# Substitutions in a nanobody directed at a NifU N-terminal domain protein

The target is the NIF system FeS cluster assembly NifU N-terminal domain-containing protein from Bacteria candidate phyla.

Target sequence: MKKEEIKKFLIKIQKEQHKIIDKFNISIEGSVCDTSSKFKDVISFYILNENGIIKDISGKCGPCDPYAYITINILSKILKGLKLKDIRLDNDEIYKRFVRELGTEMDDDMRFHFETILKIVQEKVTS

Starting nanobody, numbered sequentially rather than by an antibody scheme: EVQLVESGGGVVQPGGSLRLSCVASRIDSRPLFMAWYRQTPGNQRDWLATIITGNNTFYADSVKGRFTVSRDNAKNTVYLQMNSLRPEDTALYYCRDAVDDYWGQGTLVTVSS

Structure prediction before any mutation:
Amino acid sequence: MKKEEIKKFLIKIQKEQHKIIDKFNISIEGSVCDTSSKFKDVISFYILNENGIIKDISGKCGPCDPYAYITINILSKILKGLKLKDIRLDNDEIYKRFVRELGTEMDDDMRFHFETILKIVQEKVTS
Amino acid sequence: EVQLVESGGGVVQPGGSLRLSCVASRIDSRPLFMAWYRQTPGNQRDWLATIITGNNTFYADSVKGRFTVSRDNAKNTVYLQMNSLRPEDTALYYCRDAVDDYWGQGTLVTVSS
């Protein structure tokens, strides 16, 4: 995404309240190594798993760049309600939902963040 | 094309408070994704806090509960309220616009008796 597309997305979601959910039973933390930056991004997800279904999910980042935050924002929306096993196995469906929420095709930086962060979530929610 | 100017640094005793400001020099440069870092000599810059459009904030564990980031969009200004300051908080403090990848010049905070 070009800088102007990033700004438009951030403005679009500016009225969304970002709350870390209070009730969760899975906590995920991972790092994203940005090849173009000297700073390591740290991301977290908090998931309420009930009977193998994601009942609620929220994300947190810090330090993070806008690509990481956008990825966390969208993944928290599209993973809610999915079965944990489907997250591990259905990358193509998750990709399609992500692009729909993003509203544009991914560039290389967005794809890198999407793939890296999704893999962190998948590895930690193995059943 | 964006200039960030930090201010509010100074000398304060342990346990004291300071409020840092970061002003964007151009009004068309909205502070959509702003962060505070600090740096001591010979070390890399350490992330402290991020504020994203709206009131979405994130903090490093080392400052959570002591530092609060906030903003005034009408003034294109981001603040860092620092409470319960310790000698290890002595550093050069920078603000960053993470979307456009600009840094301020830094403002020095010294915590000493």
């Amino acid at each position: 995404m070009k800088k102007e597309e990033i700004k438009k997305f951030l403005i679009k979601i500016q009225k969304e309240q970002h709350k870390i959910i209070d009730k969760f039973n899975i906590s995920i933390e991972g790092s994203v190594c940005d090849t173009s930056s000297k700073f390591k991004d740290v991301i977290s997800f908090y998931i309420l798993n009930e009977n193998g279904i994601i009942k609620d999910i929220s994300g947190k980042c810090g330090p993070c760049d806008p690509y990481a935050y956008i990825t966390i924002n969208i993944l928290s929306k599209i993973l809610k309600g999915l079965k944990l096993k489907d997250i591990r196995l259905d990358n193509d469906e998750i990709y399609k939902r992500f692009v729909r929420e993003l509203g544009t095709e991914m560039d290389d930086d967005m794809r890198f963040h999407f793939e890296t962060i999704l893999k962190i979530v998948q590895e930690k929610v193995t059943s | 094309e964006v200039q960030l100017v930090e201010s509010g640094g100074g000398v304060v005793q342990p346990g004291g408070s300071l409020r840092l400001s970061c002003v964007a020099s151009r009004i068309d440069s909205r502070p959509l994704f702003m962060a505070w870092y600090r740096q001591t000599p010979g070390n890399q810059r350490d992330w402290l806090a991020t504020i994203i459009t709206g009131n979405n904030t994130f903090y490093a564990d080392s400052v959570k509960g002591r530092f609060t980031v906030s903003r005034d969009n009408a003034k294109n200004t981001v603040y860092l309220q620092m409470n319960s300051l310790r000698p290890e908080d002595t550093a050069l403090y920078y603000c960053r616009d993470a979307v456009d990848d600009y840094w301020g010049q830094g403002t020095l905070v010294t915590v000493s008796s």

The structures and binding effects described here, however plausible, are computed predictions and not measurements.

## CDR2 and CDR1 against the target's N-terminal helix

Following T53H, in CDR2, the target is predicted to be bound less well than by the starting design, the initial incumbent. Threonine lies against target L10 and Q14 and hydrogen-bonds to the latter. Histidine instead bonds to the target's L10 backbone and reaches I13, Q14 and Y69. Binder L32 gains target L10, but binder N56 loses its hydrogen bond to the backbone of target H18, suggesting that the larger ring displaces the loop.

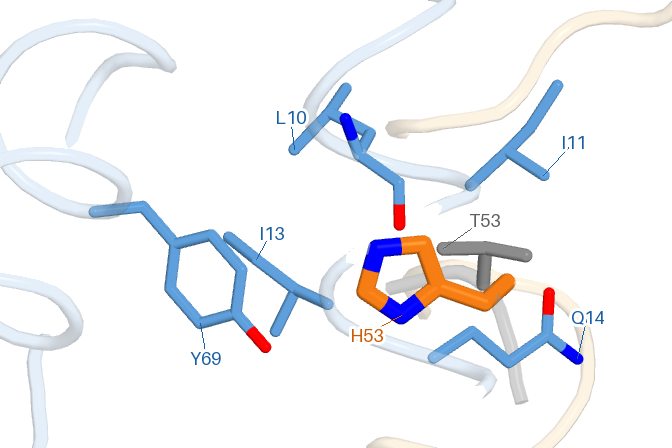
T53H, with the old side chain in gray, the new one in orange and target L10, I11, I13, Q14 and Y69 in blue. In every panel, a dashed line is a polar contact in that particular model; the text goes by what most predictions agree on, which may be fewer bonds.

Predicted affinity after T53V stands about level with that of the incumbent, which is retained. Valine has nearly the shape of threonine and preserves the packing against target L10 and Q14 without the hydrogen bond. Compact shape therefore seems to matter more here than the hydroxyl.

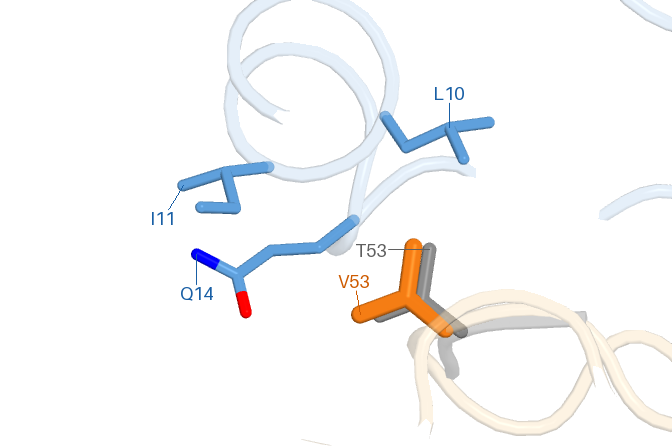
T53V beside target L10, I11 and Q14.

L32W, in CDR1, is expected to be detrimental to binding relative to the incumbent. Leucine rests on target K7 and I11, a helical turn apart, whereas tryptophan finds no lasting contact. Binder T53, N56 and A98 also lose interactions with target L10, H18 and P66, respectively, as though the indole cannot fit without disturbing the wider interface.

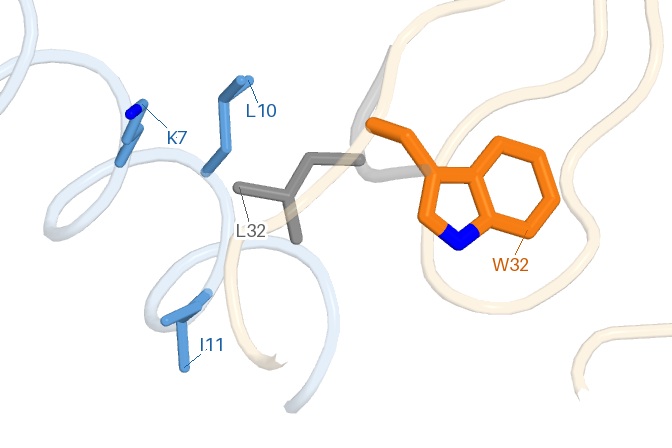
L32W with target K7, L10 and I11.

## CDR3 and CDR1 around target K3 and K7

If D100F is introduced in CDR3, the predicted verdict for binding is impairment. Aspartate forms a salt bridge with target K7, which phenylalanine exchanges for packing along K3 and K7. The backbone of binder V99 gains a hydrogen bond to target K3, while binder N56 loses its bond to target H18. Nonpolar contact with the lysines appears to be a poor replacement for charge pairing.

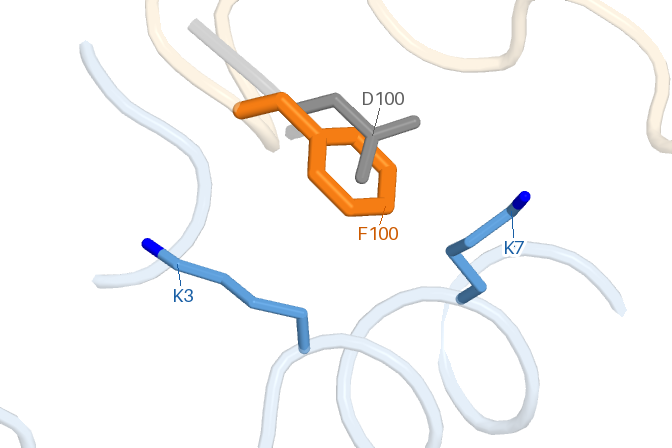
D100F with target K3 and K7.

Computationally, the mutant carrying L32E binds unfavorably compared with the incumbent. Glutamate still lies against target K7, but forms no salt bridge and gives up target I11. Binder V99 picks up target K3, and the bond from binder N56 to target H18 disappears. Despite the nearby lysine, this partly hydrophobic patch seems ill suited to a carboxylate.

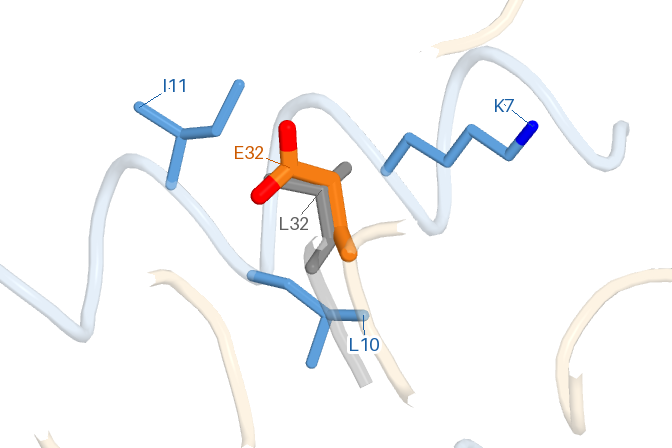
L32E beside target K7, L10 and I11.

V99S, in CDR3, is a large loss for predicted binding. Valine sits against target I6 and K7, while serine only grazes target P66. Binder T53 and A98 part from target L10 and P66, respectively. A new hydrogen bond from binder S29 to target K7, and contact between binder D100 and target K3, apparently cannot make up for the missing hydrophobic packing.

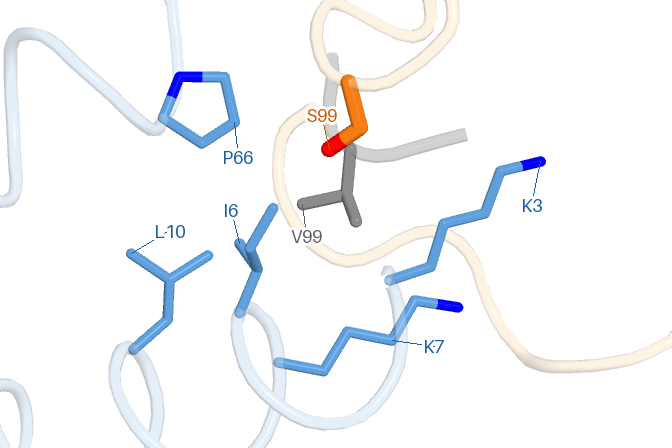
V99S among target K3, I6, K7, L10 and P66.

Following D100W, the target is expected to be bound less well than by the incumbent. Tryptophan leans on target K3, and the backbone of binder V99 again bonds to that lysine, but the salt bridge to target K7 is gone. Binder N56 keeps its hydrogen bond this time, which points to the missing charge pair as the cost common to both aromatic substitutions.

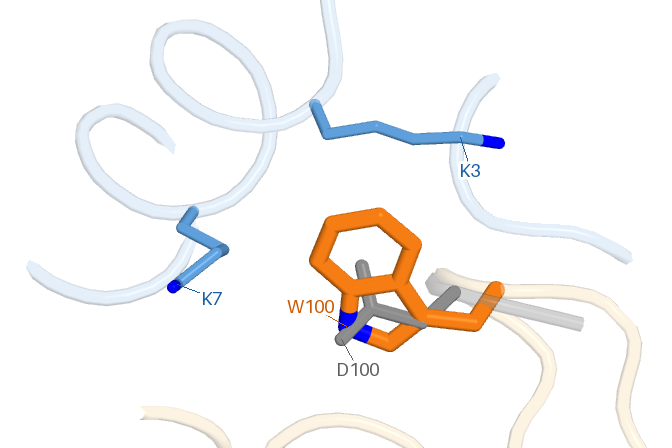
D100W with target K3 and K7.

## CDR2 at the target strand and Y69

Modelled affinity after F58V stands below that of the incumbent. The CDR2 phenylalanine spans target H18 in a loop, K60 and C61 in a strand, and Y69 in a helix. Valine merely brushes target C61 and G62, while binder T53 loses target L10 and binder N56 its bond to target H18. Hydrophobicity without the ring's reach seems insufficient.

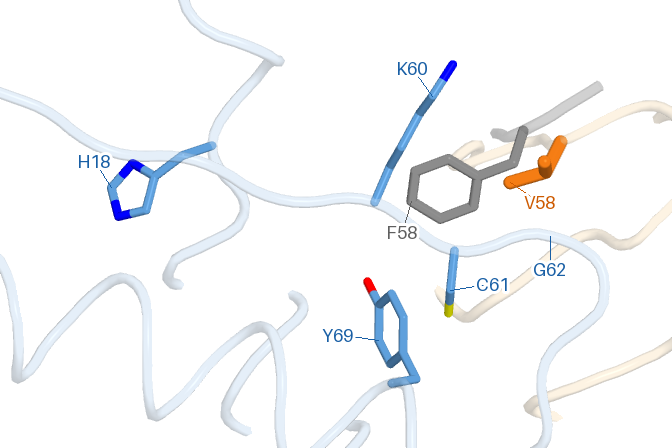
F58V among target H18, K60, C61, G62 and Y69.

F58G is predicted to be strongly detrimental to binding relative to the incumbent. Glycine keeps none of the ring's contacts, and binder N56 again loses its bond to target H18. The steeper decline than with valine is consistent with a larger gap at the interface, perhaps compounded by a more flexible backbone.

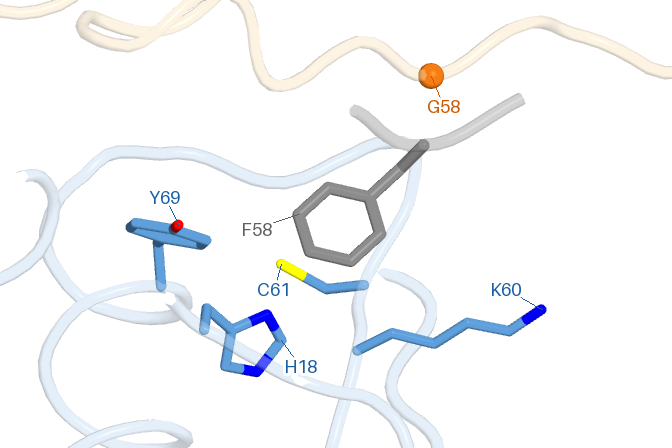
F58G with target H18, K60, C61 and Y69.

If I52V is introduced in CDR2, the computed verdict for binding is essentially no change, and the incumbent stays. Both side chains meet target Y69, so the additional methyl group of isoleucine seems to contribute little in this setting.

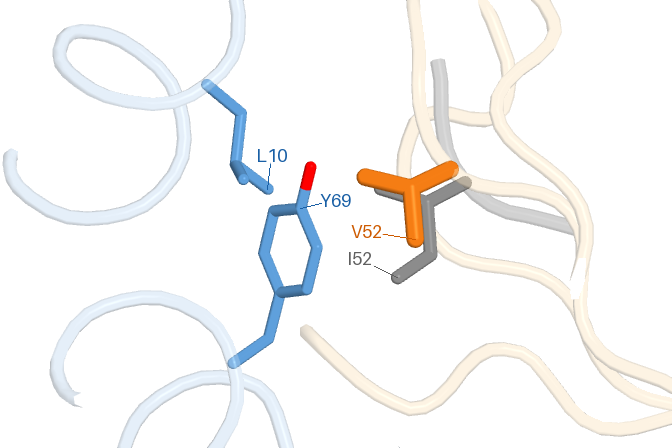
I52V beside target L10 and Y69.

## The surface from target K7 to P66

Computationally, the L32K mutant binds very unfavorably compared with the incumbent. Lysine retains leucine's contacts with target K7 and I11. Binder V99 gains target P66, and binder N56 loses its bond to target H18. These contacts alone do not explain so large a decline, though repulsion from target K7 is a plausible cause. Leucine thus outperforms either charge as well as a bulky aromatic.

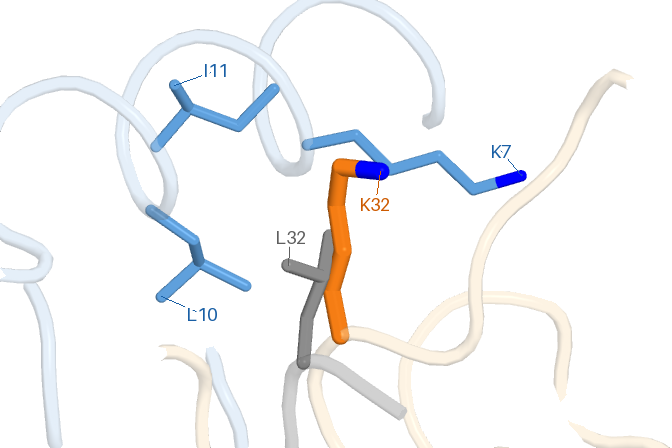
L32K with target K7, L10 and I11.

V99Y is a loss for predicted binding. Tyrosine keeps valine's contacts with target I6 and K7, adds K3, L10 and P66, and hydrogen-bonds to the K3 backbone. Binder R96 also gains a salt bridge to target D34. However, binder F33 and T53 both lose target L10, and binder A98 loses target P66. The ring may be taking space from its neighbors, so a richer set of contacts need not mean a better fit.

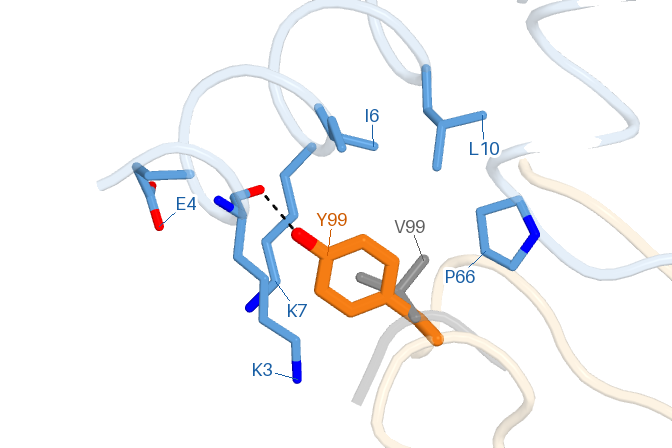
V99Y among target K3, E4, I6, K7, L10 and P66.

Following F33V, in CDR1, the target is predicted to be bound better than by the incumbent. Phenylalanine touches target L10, C64, D65, P66 and Y69, whereas valine only skims L10 and C64. The gains arise elsewhere: binder L32 reaches target L10, binder I52 meets target C64, and binder T50 hydrogen-bonds to the backbone of target P63. Removing the ring may let the surrounding residues settle closer. This mutant becomes the incumbent.

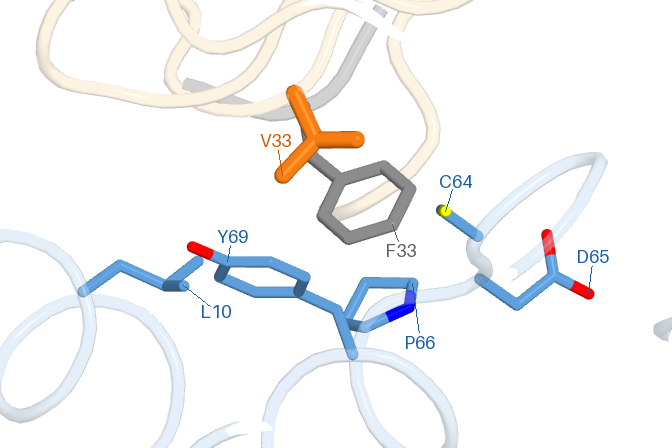
F33V among target L10, C64, D65, P66 and Y69.

## The CDR1 and CDR2 margins

Computed affinity after S29N stands roughly level with that of the F33V incumbent, and the substitution is not kept. Serine and asparagine alike make only glancing contact with target K7, so exchanging these small polar residues in CDR1 probably alters little.

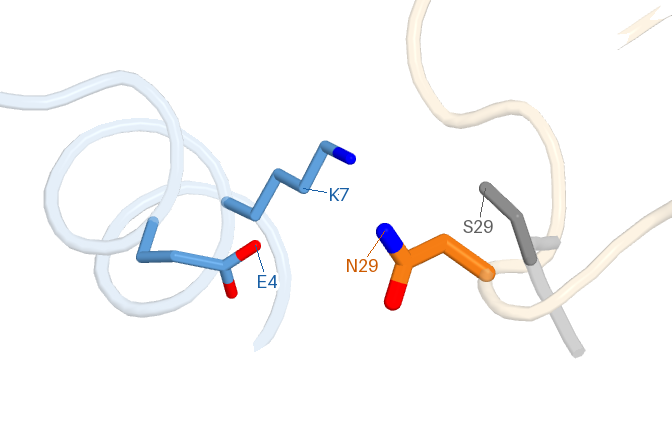
S29N with target E4 and K7.

N56T, in CDR2, is expected to be about neutral for binding, and the incumbent is unchanged. In the F33V background, asparagine hydrogen-bonds to the backbone of target E16 and H18 and lies against Q17 and H18. Threonine keeps only the packing against H18. These bonds thus seem dispensable, and loss of the H18 bond in earlier mutants may have been a symptom of a shifted pose more than a cost in itself.

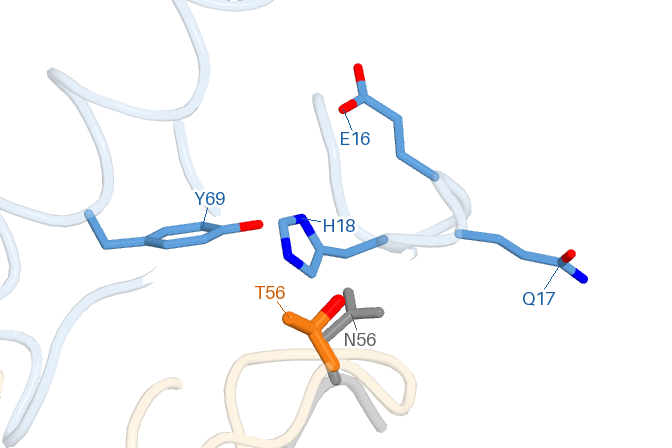
N56T beside target E16, Q17, H18 and Y69.

## CDR3 between the target's C64 loop and N-terminal helix

If A98H is introduced, the predicted verdict for binding is improvement. Alanine touches only target P66. Histidine keeps that contact, extends to target P63 and hydrogen-bonds to the backbone of target C64. The imidazole plausibly suits this site by offering both a flat face for the prolines and a polar nitrogen for the backbone. The incumbent now carries F33V+A98H.

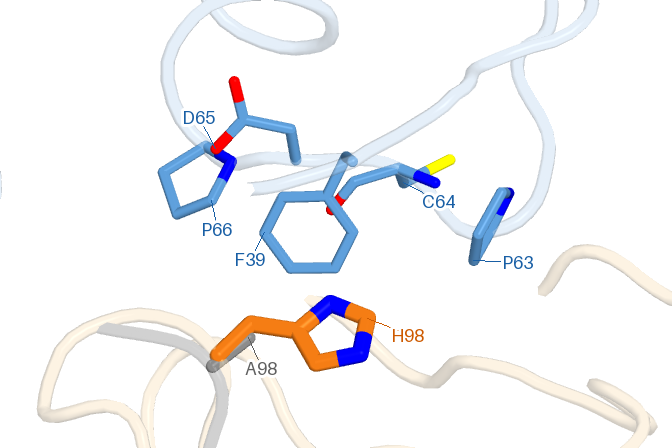
A98H among target F39, P63, C64, D65 and P66.

Computationally, the mutant carrying D100I binds far less favorably than this incumbent. The salt bridge to target K7 is lost, and isoleucine scarcely reaches target K3. Binder R45 replaces binder R96 against target F39, and binder V99 loses target P66. As with the aromatic substitutions, removal of the negative charge is the likeliest explanation, here with almost no packing in return.

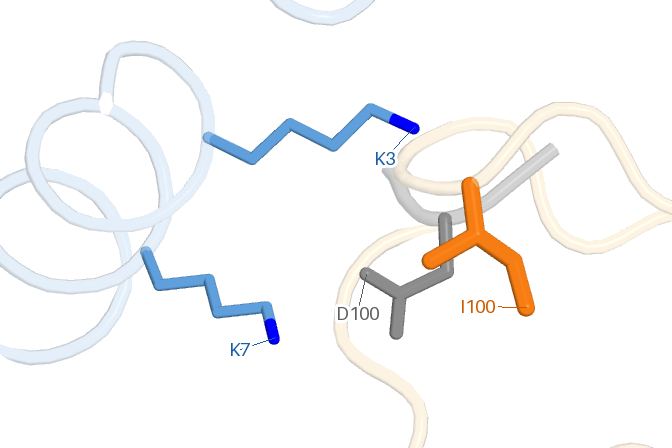
D100I with target K3 and K7.

H98E is a large loss for predicted binding, so histidine is retained. Glamate's carboxylate replaces the ring, leaving only faint contact with target P63, C64 and P66 and no hydrogen bond. A charged group is costly to remove from water and probably finds little compensation beside the prolines. The acidic target D65 may also repel it.

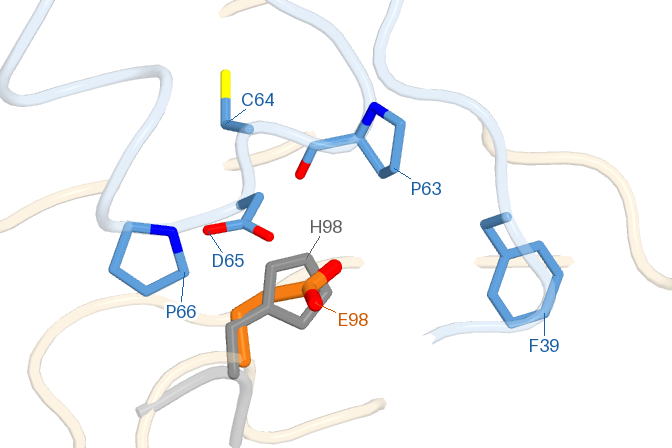
H98E among target F39, P63, C64, D65 and P66.

## The interface as a whole

The best design overall is F33V+A98H, which is predicted to bind better than the starting nanobody and has a confidently modelled interface.

Final sequence: EVQLVESGGGVVQPGGSLRLSCVASRIDSRPLVMAWYRQTPGNQRDWLATIITGNNTFYADSVKGRFTVSRDNAKNTVYLQMNSLRPEDTALYYCRDHVDDYWGQGTLVTVSS

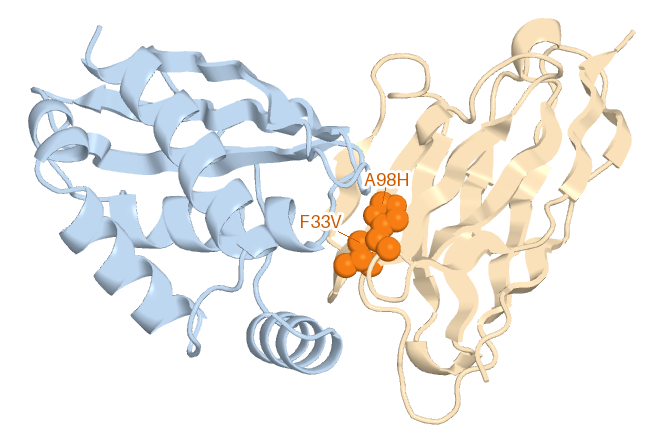
The final complex, with the target in pale blue, the binder in pale orange and the F33V+A98H side chains as orange spheres.

Along the target's N-terminal helix, the predictions favor moderately sized aliphatic side chains supported by a charge pair: binder L32 against target K7, L10 and I11, binder V99 against target I6, K7 and nearby P66, and binder D100 paired with target K7. Binder position 53 is best kept compact, as threonine or valine.

Around the target segment from K60 to Y69, they favor an aromatic ring at binder position 58, histidine at 98 and valine over phenylalanine at 33. Binder W47, T50 and I52 complete this surface, although the first two are untested. Conservative substitutions at binder positions 29, 52 and 56 appear to be tolerated without benefit.

The changes to avoid in the binder, according to the predictions, are charge or great bulk at 32, histidine at 53, truncation at 58, glutamate at 98, a small polar or large aromatic residue at 99, and a hydrophobic replacement for the aspartate at 100.